Scientist: The target is bS16c, a eukaryotic protein of the small ribosomal subunit, and the design is a 79-residue minibinder.

Target sequence: MVKLRLKRYGRKQQPSYRIVAMDSRSKRDGKAIEELGFYNPITNETRIDIAKILKRLKQGAQTTRTVKNILNEAQIIAKENS

Starting binder: HLKEMIAQAIRDYEKTQRNIPRVKRLIRMAEGSYAADPEDDANMILVILLKIIGKQKEAKLIRLGKKIKRLKRLVAAHQ

Where do they meet?

Colleague: The binder's first helix lies against target Ile70, Glu73 and Ile77. Its second covers target strand residues, including Leu6 and Tyr39, and helical ones such as Ile50. All structures and outcomes here are computed, not measured.

Scientist: Is the p.Lys15Tyr + p.Ile48Met mutant predicted to be the better binder?

Colleague: No, predicted comparable, so the starting design stays. In the first helix, Tyr15 packs against and hydrogen-bonds to target Glu80, which lysine only grazes. In the second, Met48 keeps isoleucine's contacts with target Leu6 and Tyr39 and adds Ile19. The extra contacts bring no evident benefit.

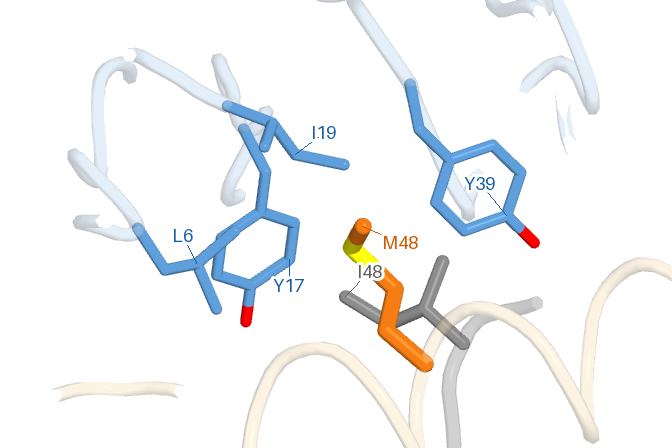
The p.Ile48Met substitution, with the old side chain gray, the new one orange, and target Leu6, Tyr17, Ile19 and Tyr39 blue. Throughout, dashed lines are the polar contacts of just the one model drawn; the text goes by what most predictions agree on, which may be fewer bonds.

Scientist: Relative to the starting design, would p.Leu26Phe be expected to raise or lower binding?

Colleague: Lower it, most likely. Leu26, in the first helix, rests against target Ile70, Glu73 and Ala74. Phenylalanine trades Ala74 for Ile77, while binder Arg22 loses its own contact with Ile77. Leucine may simply fit this patch better than a broad ring.

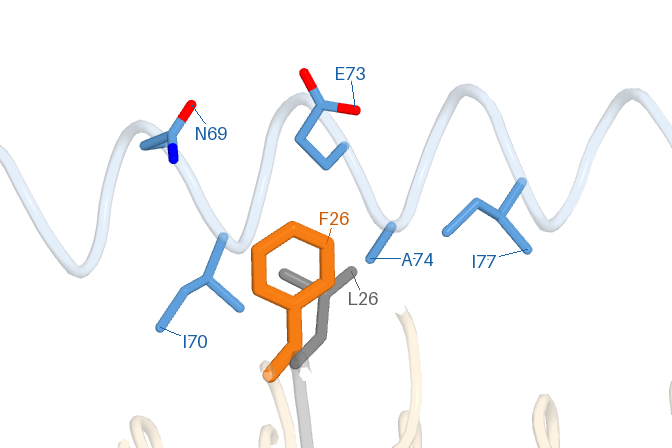
The p.Leu26Phe substitution with target Ile70, Glu73, Ala74 and Ile77.

Scientist: How does p.Ile52Thr fare against the target?

Colleague: It fares better in the predictions and becomes the best design so far. In the second helix, Ile52 lies against target Tyr39 and Thr46. Threonine instead hydrogen-bonds to Thr46 and touches target Ile48, suggesting that a small polar group suits this partly polar spot. Neighboring contacts shift too: binder Leu46 and Leu50 gain target Val67 and Ile70, respectively, while binder Lys55 loses its hydrogen bond to target Asn44.

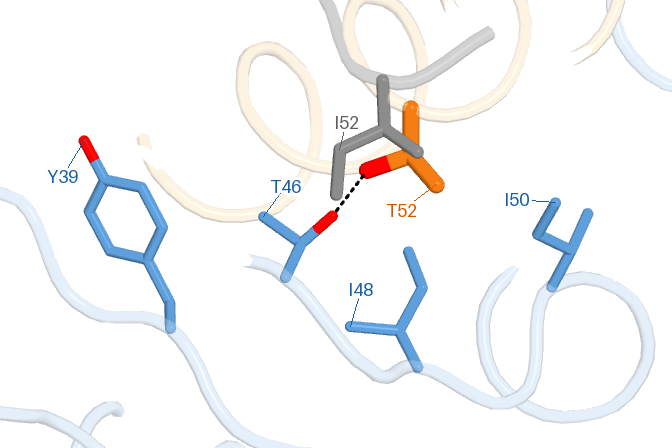
The p.Ile52Thr substitution with target Tyr39, Thr46, Ile48 and Ile50.

Scientist: Does p.Asp41Val + p.Ile48Thr help or hurt?

Colleague: It is predicted to hurt badly. In the second helix, Asp41 forms a salt bridge with target Arg28 and a hydrogen bond to the target's Leu6 backbone, while binder Ile48 meets target Tyr39. The mutant cannot be placed reliably, so its contacts are unknown. Valine's side chain can make neither polar interaction, and threonine offers less nonpolar surface, so either could be responsible.

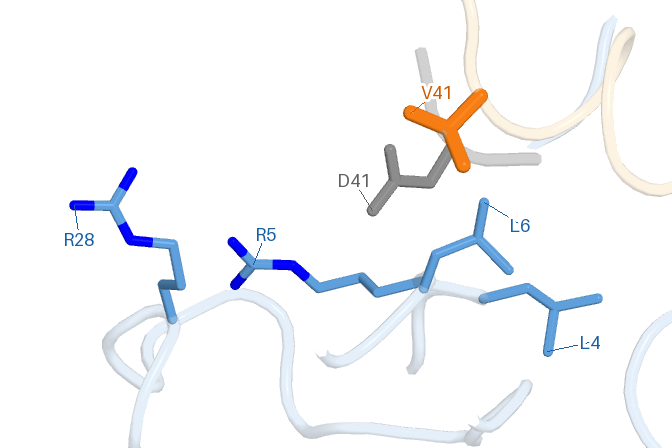
The p.Asp41Val substitution with target Leu4, Arg5, Leu6 and Arg28.

Scientist: Would p.Asp40Ser help or hurt the interaction?

Colleague: Neither, really, in the model, so Asp40 stays. Neither residue makes lasting contact with the target from this binder loop, which may be why the charge matters little.

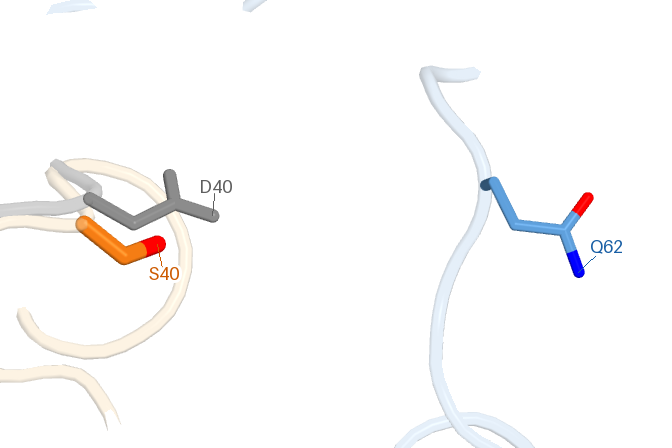
The p.Asp40Ser substitution with target Gln62.

Scientist: In your opinion, does p.Val23Leu push affinity up or down?

Colleague: Neither direction, by the prediction, and it is not kept. Both side chains reach from the first helix to target Ile77, so the longer one finds no new partner. Binder Asp12 loses a backbone hydrogen bond to target Asn81, and binder Leu26 loses target Ala74, at no apparent cost.

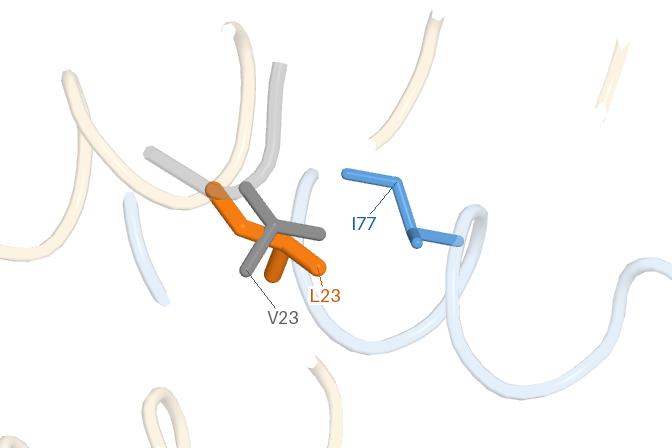
The p.Val23Leu substitution with target Ile77.

Scientist: Is the p.Arg22Tyr mutant predicted to bind better?

Colleague: No, predicted worse. Arg22, in the first helix, forms salt bridges with target Glu73 and Glu80. Tyrosine keeps the packing against target Ile77 and hydrogen-bonds to Glu73, but has no charge. Binder Arg25 also loses its salt bridge to Glu73. This acidic patch probably favors a positive partner.

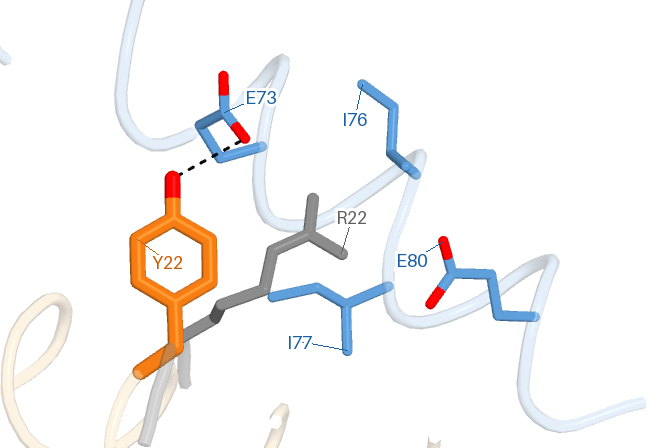
The p.Arg22Tyr substitution with target Glu73, Ile76, Ile77 and Glu80.

Scientist: Relative to the best design so far, would p.Thr52Leu be expected to raise or lower binding?

Colleague: Lower it sharply, most likely, so Thr52 stays. Leucine contacts target Thr46, Ile48 and Ile50 but gives up the hydrogen bond to Thr46. Binder Asp12 and Lys15 also lose contacts with target Asn81. With both isoleucine and leucine trailing threonine, this position appears to prefer its hydroxyl, its smaller size, or both.

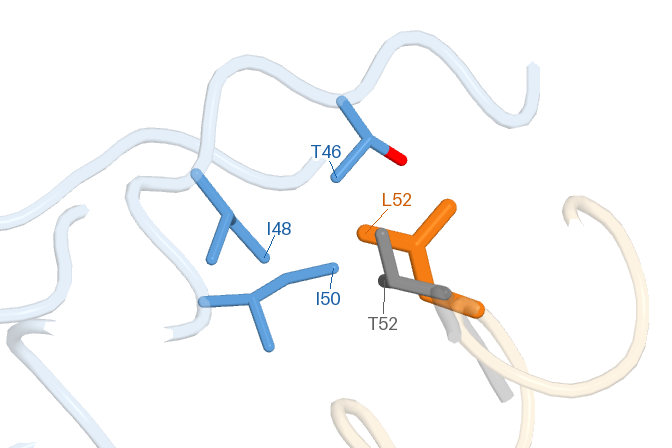
The p.Thr52Leu substitution with target Thr46, Ile48 and Ile50.

Scientist: How does p.Lys15Gln + p.Lys60Asn fare?

Colleague: It is predicted to fare better, and both substitutions carry forward. Binder Lys15 lies against target Glu80 and Asn81; glutamine keeps the Glu80 contact and hydrogen-bonds to Asn81. In the second helix, Asn60 retains lysine's hydrogen bond to the Asn81 backbone but not its packing, while binder Asp12 gains packing there. Neutral amides may suit this target loop, though neither substitution can be credited alone.

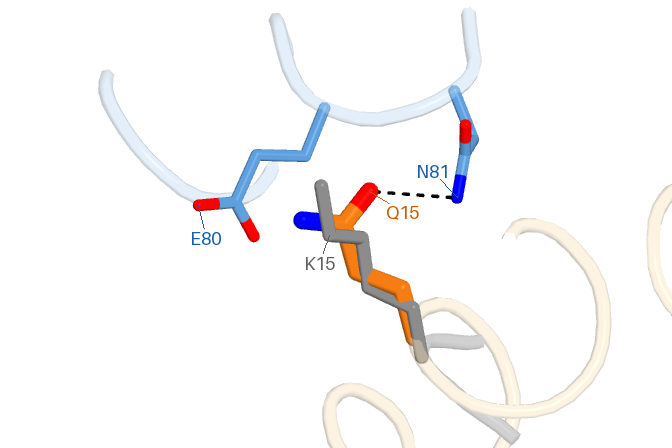
The p.Lys15Gln substitution with target Glu80 and Asn81.

Scientist: Does p.Asn19Lys + p.Ala42Trp help or hurt?

Colleague: It hurts greatly in the model. In the first helix, Lys19 still meets target Ile77 but replaces asparagine's hydrogen bond to target Glu80 with one to that residue's backbone. In the second, Ala42 skims target Leu4 and Leu57, whereas tryptophan presses against Leu57 and Val67. Binder Asp12 and Thr16 lose their hydrogen bonds to target Asn81. The added bulk may shift the binder, but the two effects cannot be separated.

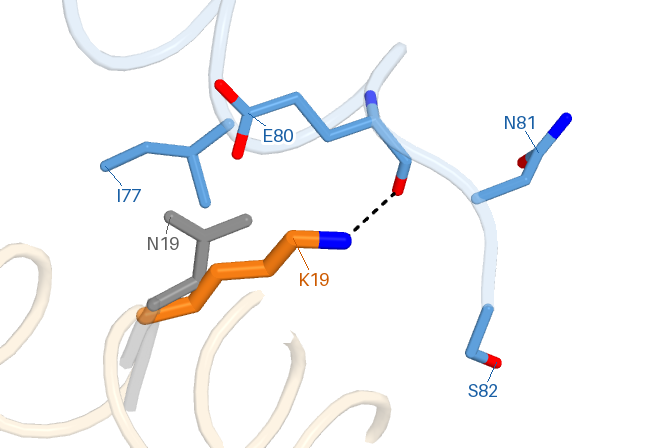
The p.Asn19Lys substitution with target Ile77, Glu80, Asn81 and Ser82.

Scientist: Would p.Ser33Ile help or hurt the interaction?

Colleague: Help, by the prediction, and it joins the best design so far. Ser33, in the first helix, only brushes target Thr66 and Val67. Isoleucine does likewise and also grazes target Ile70. A nonpolar side chain might suit that surface, but such faint contacts do not really explain the gain.

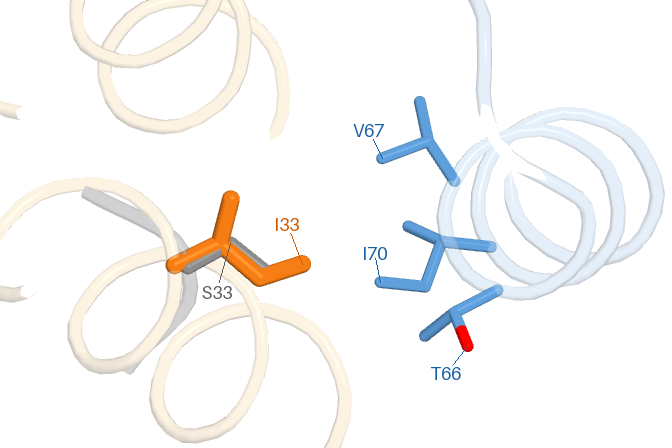
The p.Ser33Ile substitution with target Thr66, Val67 and Ile70.

Scientist: Do you think p.Ala30Phe pushes affinity up or down?

Colleague: Down, as computed. In the first helix, Ala30 scarcely reaches target Ile70, and phenylalanine settles against it. However, binder Met44, Leu46 and Thr52 lose target Tyr39, Leu71 and Ile50, respectively. The ring may gain its contact at the second helix's expense.

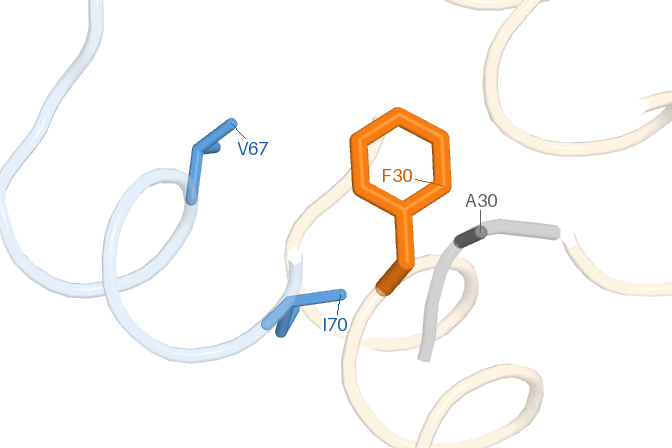
The p.Ala30Phe substitution with target Val67 and Ile70.

Scientist: Is p.Ile45Tyr + p.Ile53Phe predicted to give the better binder?

Colleague: No, predicted far worse. Both positions are in the second helix, where Ile45 nestles among target Leu4, Arg5, Leu6 and Ile19, and binder Ile53 meets target Ile50 and Ala78. No trustworthy bound arrangement emerges for the mutant. The rings may be too large, but which matters more is unresolved.

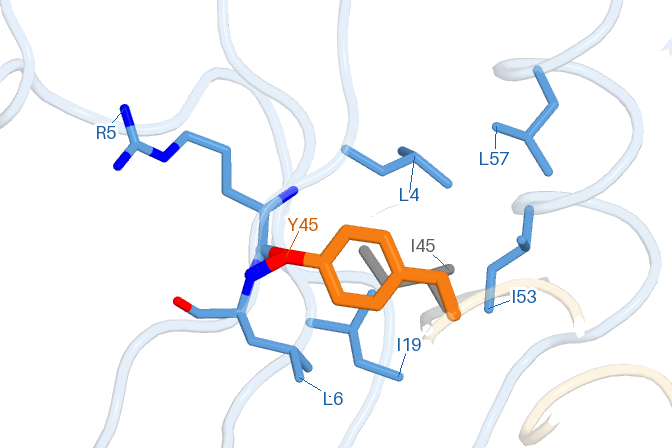
The p.Ile45Tyr substitution with target Leu4, Arg5, Leu6 and Ile19.

Scientist: Would p.Leu50Val be expected to raise or lower binding?

Colleague: Neither; it would likely leave binding unchanged, so Leu50 stays. Leucine extends from the second helix to target Ile70, while valine hardly reaches Ile70 or Ala74. Binder Ile48 gains contact with target Ile48, and binder Ile53 with target Ala74, perhaps compensating.

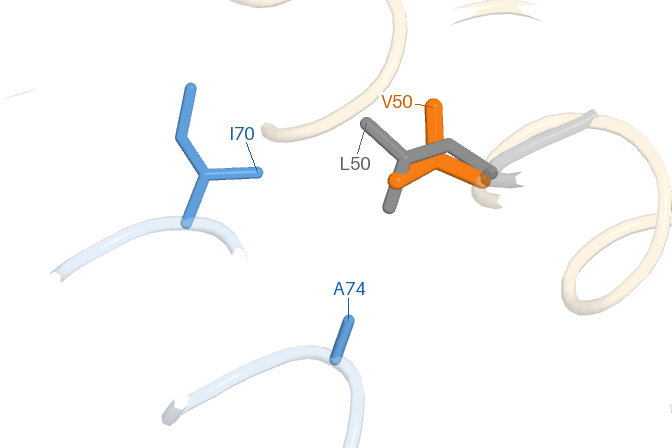
The p.Leu50Val substitution with target Ile70 and Ala74.

Scientist: How does p.Glu4Gln fare compared with the best design so far?

Colleague: About equally in the predictions, and it is not kept. Neither residue engages the target steadily from this part of the first helix, so there is probably little to gain or lose.

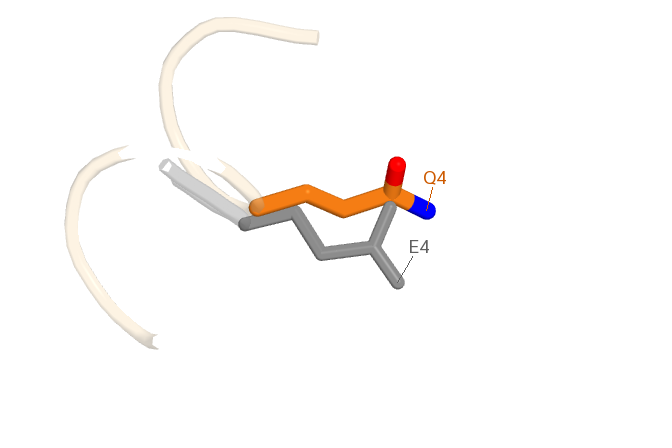
The p.Glu4Gln substitution, with no target residue near enough to draw.

Scientist: Does p.Lys57Phe help or hurt?

Colleague: It is expected to hurt. Lys57, in the second helix, hydrogen-bonds to the target backbone at Ile77 and Glu80. Phenylalanine lies against target Ile77 and Asn81 but makes neither bond, and binder Asp12 loses its hold on Asn81. That stretch of backbone seems to favor a hydrogen-bond donor.

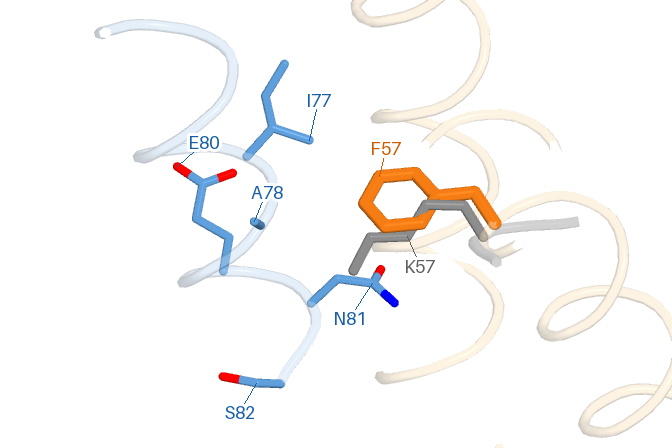
The p.Lys57Phe substitution with target Ile77, Ala78, Glu80 and Asn81.

Scientist: Which design is best overall?

Colleague: The one carrying p.Lys15Gln + p.Ser33Ile + p.Ile52Thr + p.Lys60Asn. It is predicted to bind far better than the start, with a confidently modelled interface.

Its sequence: HLKEMIAQAIRDYEQTQRNIPRVKRLIRMAEGIYAADPEDDANMILVILLKTIGKQKEANLIRLGKKIKRLKRLVAAHQ

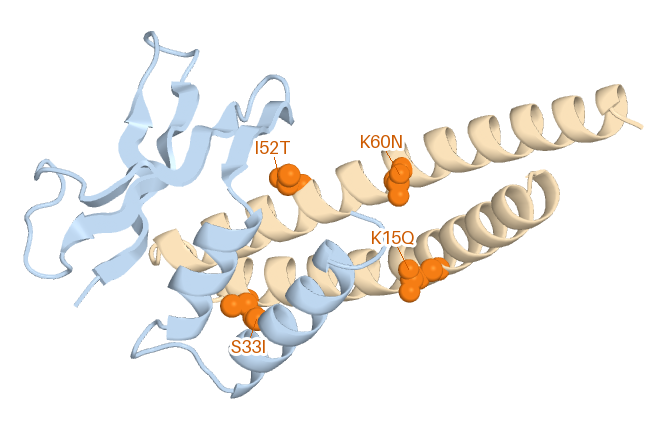
The whole final complex, with the target pale blue, the binder pale orange, and side chains that differ from the start as orange spheres.

Scientist: So what does this target want from a binder?

Colleague: The predictions favor an aliphatic center, with binder Leu26, Ile45, Leu46, Leu49 and Ile53 covering the target's nonpolar surface. Around it they favor matched polar groups: binder Asp41 at target Arg28, binder Arg22 at target Glu73 and Glu80, binder Thr52 at target Thr46, and binder Lys57 at the target backbone. They also favor binder Gln15 and Asn60, taken together, beside target Asn81, and binder Ile33 for less obvious reasons.

They argue against larger nonpolar residues at binder position 52 and aromatic rings at 22, 26, 30 and 57. Rings at 42, 45 and 53, like the loss of Asp41, are suspect too, though that evidence comes only from paired substitutions. Above all, they disfavor bulk that costs an existing hydrogen bond or salt bridge.